Substitutions in a nanobody designed against a NifU domain protein

The target is the NIF system FeS cluster assembly NifU N-terminal domain-containing protein.

Target sequence: MTGYEEVILDHWRHPRNKGRLPSPDASAVEANPLCGDVVRIELAIHDGRVHDVRFEGEGCAISLAAASLLTELVQGKSVAEAAAVTDEALLSALGGVVRTRLSCALLPLRALRKALGATPHPRQ

Starting nanobody, numbered sequentially along the chain: QLQLVESGGGLVQAGGSMRLSCAASRNVDFPFLGWHRQAPGKQRELVAKIFDGTITYADSVKGRFTISRDNTKNTVYLQMNSLKVEDTAVYYCAAIDNEELKWYWGQGTQVTVSS

Backbone model:
Amino acid sequence: MTGYEEVILDHWRHPRNKGRLPSPDASAVEANPLCGDVVRIELAIHDGRVHDVRFEGEGCAISLAAASLLTELVQGKSVAEAAAVTDEALLSALGGVVRTRLSCALLPLRALRKALGATPHPRQ
Amino acid sequence: QLQLVESGGGLVQAGGSMRLSCAASRNVDFPFLGWHRQAPGKQRELVAKIFDGTITYADSVKGRFTISRDNTKNTVYLQMNSLKVEDTAVYYCAAIDNEELKWYWGQGTQVTVSS
């Protein structure tokens, strides 16, 4: 393997929470044109919690595995807890990422932060 | 398959103006629409983008270039004013298709600014 950890390979082969939400409360896309990576994160937020989260994307195995793992980290968490996920926490959960791949690994976290920065829809 | 077609490039004198157009082959939601450029021997660089409704410019073109979109024609424009020799490059239209989440690039159009 090209130095990938078991976690990366697992999440790349068996992505969690991949797909679309029918009516997301927040949605964001992040992209890196130099690498050709793109990731979308969609959130359903109920009572200040991430009720559901989905990702879609194109790119390297690390960016897609990171998106998959990130959705598991934030599923069910409060918006505040989801917003508090750090670069280091994600990189550690991936089992470490070589320096040249840090931008790939962190792209989904940028998308999540962007989605969480959107104005949430009021509850009805 | 989404196709992007640029037009409007050519030769212009320094201080002049030029407008580039990029027509998309489908009327879809584009979270990213933008212009990049590549001068000979250099890496491709962002010039201007509309990303989730937010417009961003490279520092080297701020105040001189304006990106805009005609939602009814699936077309993005780059108005380039006060052109400099340093603006000489091949200009590429780029988009991300929201459905496929893929980068799409046009063929490029040459802009040459003579002194």

All structures and effects on binding are computed predictions, and none has been measured.

Trial 1 changes binder Asp52 to Trp in CDR2 and Ile96 to Met in CDR3. The pair would seem to leave predicted affinity far lower. In the starting design, Asp52 forms a salt bridge with target Lys114, and Ile96 rests against target Val38. The variant cannot be placed reliably. Lost charge pairing and added bulk are both plausible causes, and the starting design remains the parent sequence, the best so far.

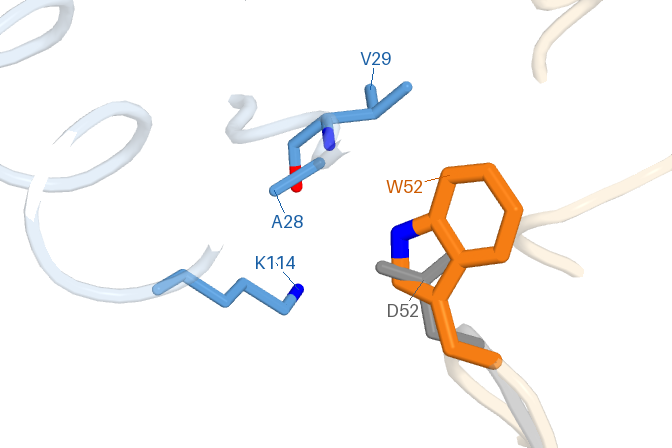
Binder Asp52 to Trp is overlaid on the parent pose near target Ala28, Val29 and Lys114, with the old side chain gray, the new one orange and target residues blue. These views use one predicted model apiece and draw its polar contacts as dashes; the text follows the consensus of the predictions, so the two can differ.

Trial 2 changes Asp52 to Pro. With this substitution, the target is expected to find the binder a looser partner. No dependable binding mode emerges. Proline cannot pair with target Lys114 and restricts the loop backbone, either of which could explain the decline.

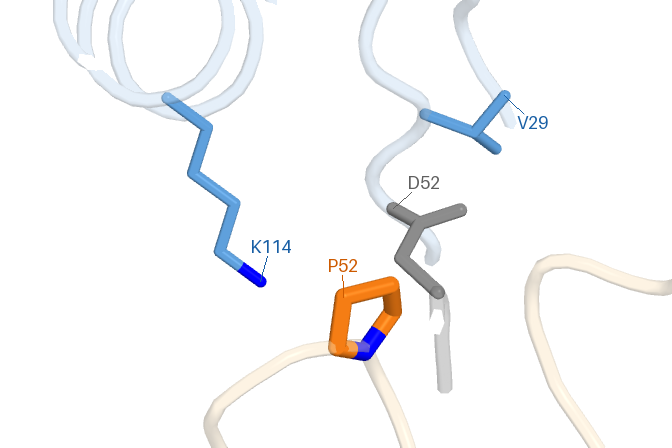
Binder Asp52 to Pro is shown beside target Val29 and Lys114.

Trial 3 combines Ile96 to Val with Leu101 to Tyr, and the binder ends up much weaker in prediction. In the parent sequence, Ile96 meets target Val38, while Leu101, also in CDR3, lies across target strand residues Val29, Val38, Arg40 and Glu56. The variant's placement is uncertain, and this trial cannot separate the effect of shrinking one side chain from that of enlarging the other.

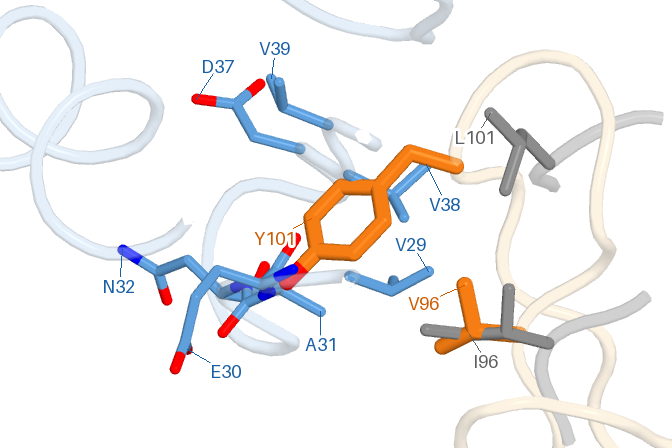
Binder Ile96 to Val and Leu101 to Tyr are overlaid on the parent pose near target Val29, Ala31 and Val38.

Trial 4 changes Phe51 to Leu and Asp52 to Glu, and the predicted verdict is greatly improved binding. Phe51 contacts target Val29 and Glu30, whereas Leu51 contacts only Glu30. Glu52 keeps the salt bridge to target Lys114, lies against Ala28 and Val29, and hydrogen bonds to the Val29 backbone. Its extra methylene may help it engage the strand and the helical lysine together, although neither substitution is isolated. Both enter the parent sequence.

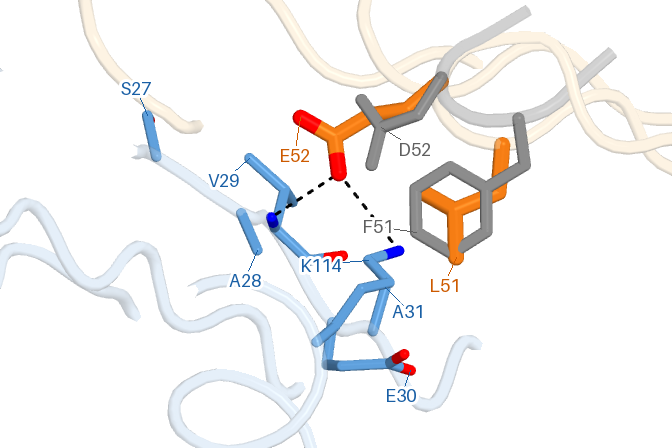
Binder Phe51 to Leu and Asp52 to Glu are shown with target Ala28, Val29, Glu30 and Lys114.

Trial 5 pairs Glu52 to Asp with Leu101 to Ile, which appears to leave modelled affinity lower. Asp52 retains the salt bridge and hydrogen bond but gives up the packing against target Ala28 and Val29. Ile101 keeps target Val38, Arg40 and Glu56 and adds Gly57, while binder His36 loses target Pro33. The result fits a preference for the longer acid without proving it, and the parent sequence stands.

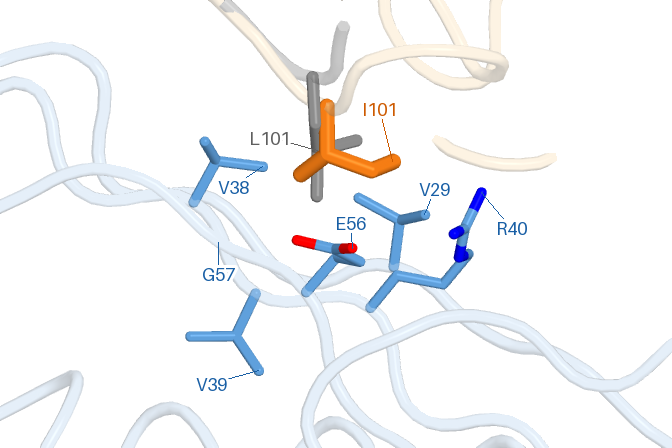
Binder Leu101 to Ile is shown with target Val38, Arg40, Glu56 and Gly57.

Trial 6 changes Lys102 to Tyr and Trp103 to Thr in CDR3. If both are built in, the target is predicted to find a far looser partner. Lys102 only grazes target Glu58, but Trp103 covers target Ala31, Pro33 and Gly36 and hydrogen bonds to the Gly36 backbone. The variant has no reliable docked position. Threonine is probably too small to replace the indole, though Tyr102 may contribute.

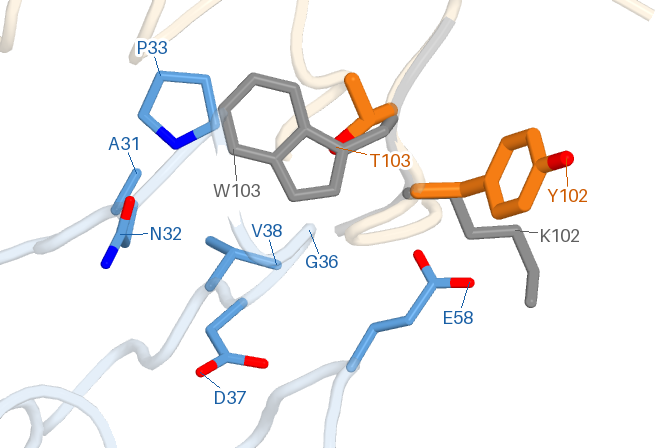
Binder Lys102 to Tyr and Trp103 to Thr are overlaid on the parent pose near target Ala31, Pro33, Gly36 and Glu58.

Trial 7 swaps Leu51 to Tyr and Leu101 to Ile, giving a much weaker computed binder. In the parent sequence, Leu51 meets target Glu30 and Leu101 meets target Val38, Arg40 and Glu56, but the new contacts cannot be assigned. Because Ile101 accompanies a milder loss in trial 5, suspicion falls on the bulky, polar ring at position 51, which is not tested alone.

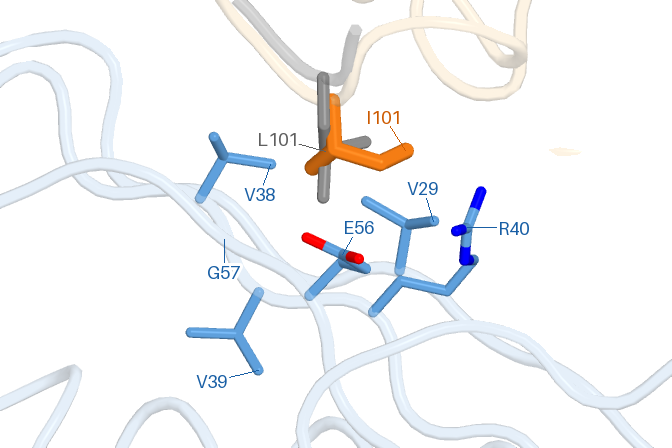
Binder Leu101 to Ile is drawn among target Val29, Val38, Arg40 and Glu56.

Trial 8 changes Ile96 to Val alone, and the modelled verdict is improved binding. Valine keeps the contact with target Val38. Elsewhere, binder Arg44 gains target Leu34 and binder Leu51 gains target Val29. Removing one carbon while preserving the branched, nonpolar shape may let the surfaces settle closer together. Val96 joins the parent sequence.

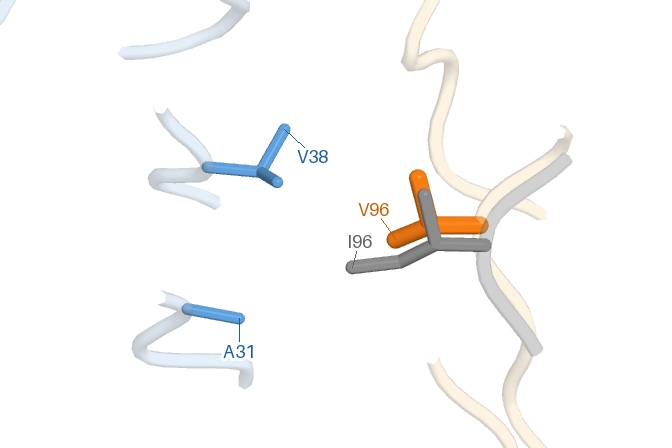
Binder Ile96 to Val is shown beside target Ala31 and Val38.

Trial 9 changes Asn98 to Tyr in CDR3, which would seem to lower predicted affinity. Asn98 holds target Arg40 through both backbone and side-chain hydrogen bonds. Tyr98 keeps the backbone bond, leans on target Val29 and Arg40, and hydrogen bonds to target Glu42, while binder Glu99 gains a salt bridge to target Arg20. These additions apparently fail to repay the loss of the side-chain bond to Arg40 and of the contacts gained in trial 8.

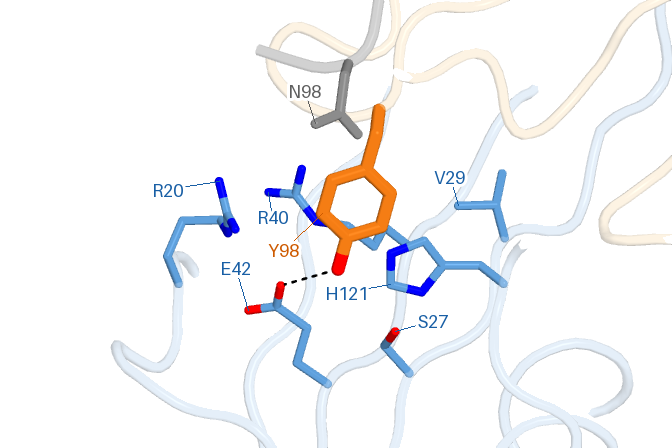
Binder Asn98 to Tyr is shown with target Arg20, Val29, Arg40 and Glu42.

Trial 10 changes Glu52 to Arg. With arginine in place, the target is expected to find the binder a much looser partner. Glu52 pairs with target Lys114 and bonds to the Val29 backbone, whereas the variant yields no trustworthy complex. Reversing the charge probably replaces attraction to the lysine with repulsion.

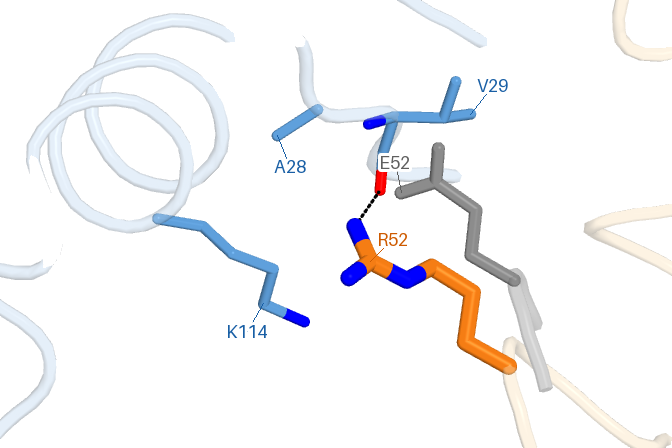
Binder Glu52 to Arg is shown near target Ala28, Val29 and Lys114.

Trial 11 swaps Trp103 to Tyr, and the binder comes out far weaker in prediction. Trp103 spans target Ala31, Asn32, Pro33, Gly36, Asp37 and Val38. Tyr103 reaches only Gly36, Asp37 and Val38, and trades the hydrogen bond to Gly36 for one from its own backbone to target Glu58. Binder His36 and Trp105 also lose target Pro33, and binder Arg44 loses target Leu34. The smaller ring seems unable to hold this target loop against the nanobody.

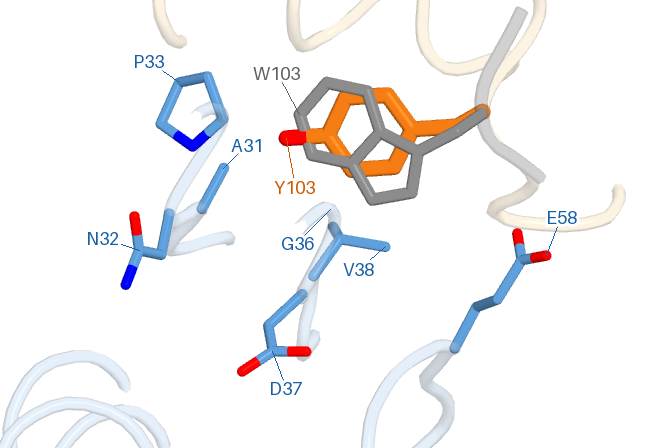
Binder Trp103 to Tyr is shown with target Ala31, Pro33, Gly36, Val38 and Glu58.

Trial 12 combines Asn98 to Ser with Leu101 to Lys, and the computed verdict is greatly worsened binding. Both original residues contact target Arg40, and the variant's position is unresolved. Serine may be too short to reproduce the asparagine hydrogen bond, while lysine would bring positive charge beside that arginine and the nonpolar target Val38.

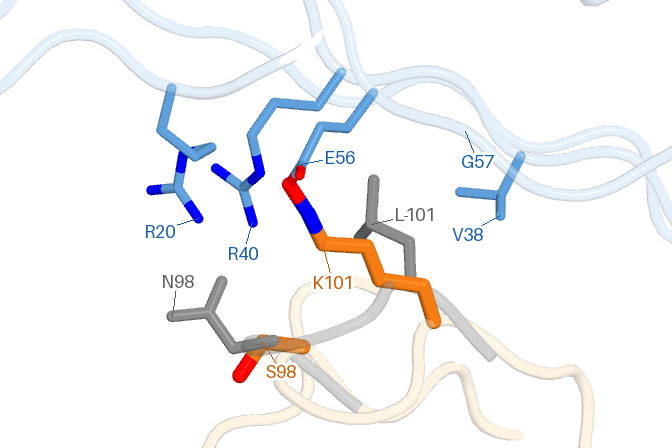
Binder Asn98 to Ser and Leu101 to Lys are shown with target Arg20, Val38, Arg40 and Glu56.

Trial 13 changes Leu101 to Tyr alone, which appears to leave predicted affinity far lower. Tyr101 still contacts target Val38, Arg40 and Glu56 and adds a hydrogen bond to Arg40. However, binder Asn98 loses its backbone bond to Arg40 and forms one to target Arg20. Binder Leu51 leaves target Glu30, and binder Lys102 settles on target Glu58. The ring seems to fit only by disturbing its neighbours, which may also explain trial 3.

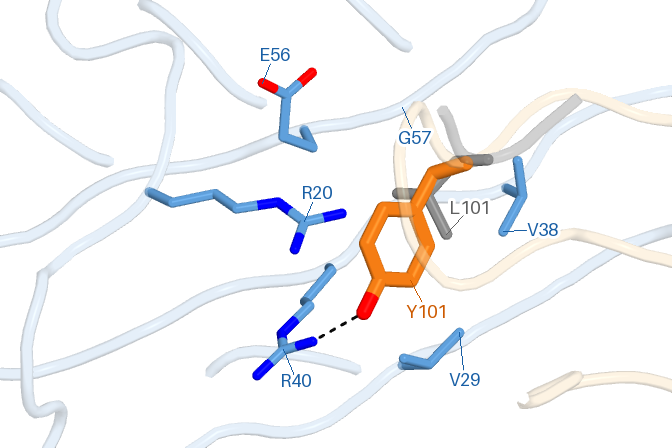
Binder Leu101 to Tyr is shown with target Arg20, Val38, Arg40 and Glu56.

Trial 14 changes Val96 to Leu and Asn98 to Gln. If both are introduced, the modelled binder is a far looser partner for the target. Val96 touches target Val38 and Asn98 bonds to target Arg40, but their replacements cannot be located with confidence. Each preserves the chemistry while adding a carbon, suggesting that fit is sensitive to length or shape at one or both sites.

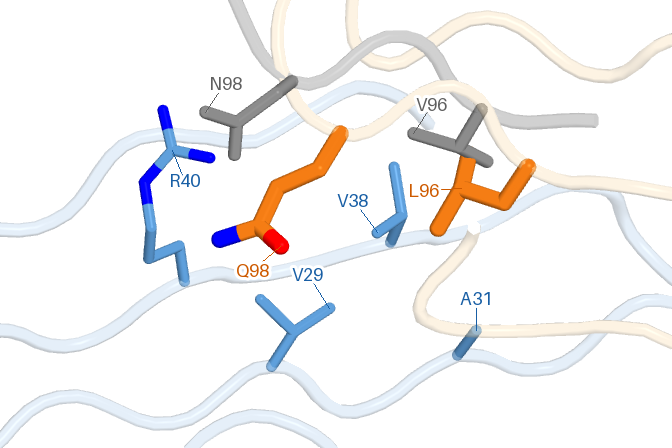
Binder Val96 to Leu and Asn98 to Gln are shown with target Val29, Ala31, Val38 and Arg40.

Trial 15 swaps Asn98 to Arg, producing a weaker predicted binder. Only the backbone hydrogen bond to target Arg40 survives. Binder Glu99 gains a salt bridge to target Arg20 and binder Glu52 gains packing against target Lys114, but binder Arg44 and Leu51 lose their packing on the target. As with tyrosine, the missing side-chain bond is a likely cost, perhaps compounded here by like charges.

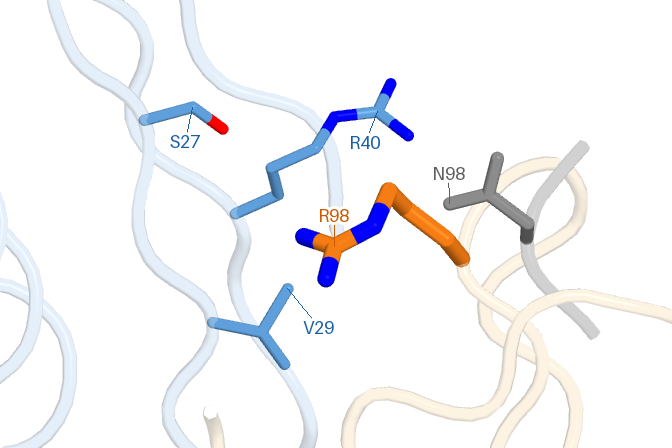
Binder Asn98 to Arg is shown near target Ser27, Val29 and Arg40.

Trial 16 pairs Val96 to Met with Trp103 to Tyr, and the verdict is much worse predicted binding. In the parent sequence both residues touch target Val38, and Trp103 also covers the adjoining loop. No credible arrangement is found for the variant. Tyr103 alone is very costly in trial 11, so the effect of methionine remains unclear.

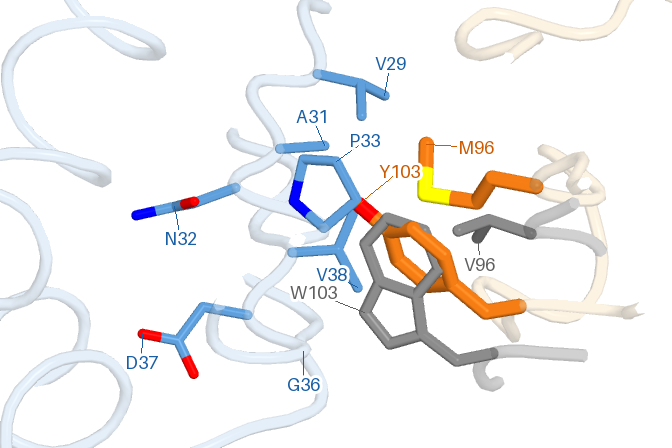
Binder Val96 to Met and Trp103 to Tyr are shown with target Ala31, Pro33, Gly36 and Val38.

Trial 17 changes Phe32 to Tyr in CDR1 and Leu101 to Val, which would seem to leave computed affinity higher. Tyr32 keeps target Ala31 but loses Pro33, while Val101 retains target Val38, Arg40 and Glu56 and adds Gly57. Binder Glu99 forms a salt bridge with target Arg20 and binder Lys102 rests on target Glu58, although binder Arg44 and Trp103 lose target Leu34 and Asn32, respectively. The compact valine may let CDR3 lie closer to the strands, but credit cannot be divided. Both substitutions enter the parent sequence.

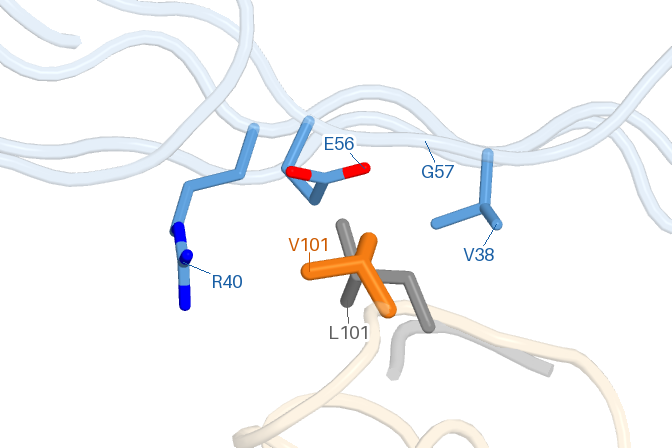
Binder Leu101 to Val is shown with target Val38, Arg40, Glu56 and Gly57.

Trial 18 changes Pro31 to Ile in CDR1 and Glu100 to Asn in CDR3. With both, the target is predicted to find a looser partner. Binder position 31 still contacts target Val29, and position 100 still only brushes target Glu56, so the direct contacts do not explain the result. The salt bridge from binder Glu99 to target Arg20 disappears, possibly through a change in loop shape. Neither substitution is kept.

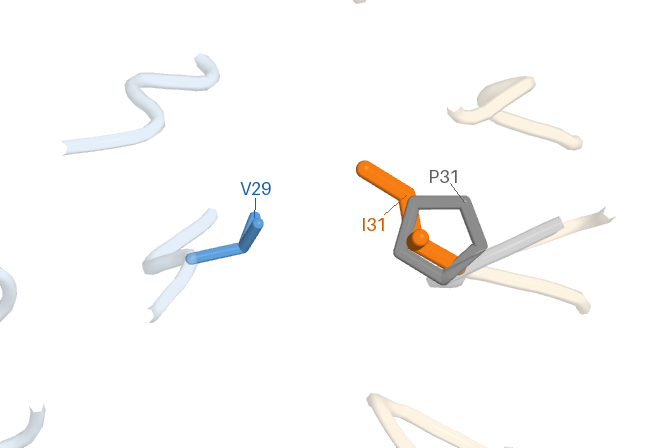
Binder Pro31 to Ile is shown beside target Val29.

The best design overall is that of trial 17, carrying Phe32 to Tyr, Phe51 to Leu, Asp52 to Glu, Ile96 to Val and Leu101 to Val. Its interface is modelled with confidence, and its predicted binding is far better than that of the starting design.

Final sequence: QLQLVESGGGLVQAGGSMRLSCAASRNVDFPYLGWHRQAPGKQRELVAKILEGTITYADSVKGRFTISRDNTKNTVYLQMNSLKVEDTAVYYCAAVDNEEVKWYWGQGTQVTVSS

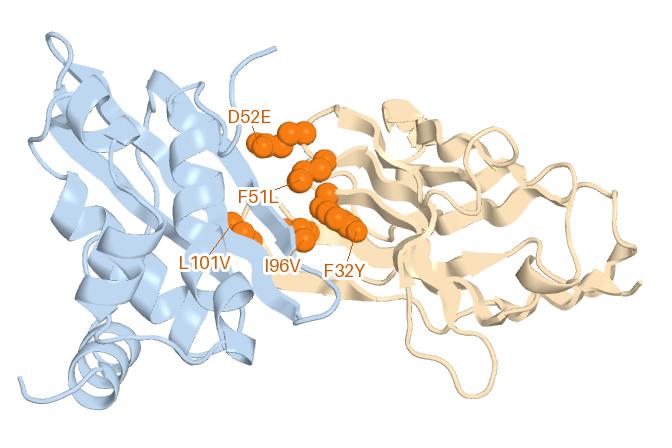
The final complex is shown with the target pale blue, the binder pale orange and side chains that differ from the start as orange spheres.

Against this target, the predictions favor an acid at binder position 52 to pair with target Lys114, with glutamate alongside Leu51 the best combination tried. They favor compact nonpolar residues over target Val38, namely valine at 96 and, tested only together with Tyr32, valine at 101. Asparagine at 98 supplies hydrogen bonds to target Arg40, and tryptophan at 103 covers the target loop around Pro33 and Gly36, supported by binder framework residues His36 and Trp105. They disfavor arginine or proline at 52, tyrosine or arginine at 98, tyrosine at 101 and smaller residues at 103. Longer side chains at 96 are also suspect, though tested only in pairs. New contacts tend not to raise predicted affinity when they displace the hydrogen bonds of binder Asn98 or Trp103.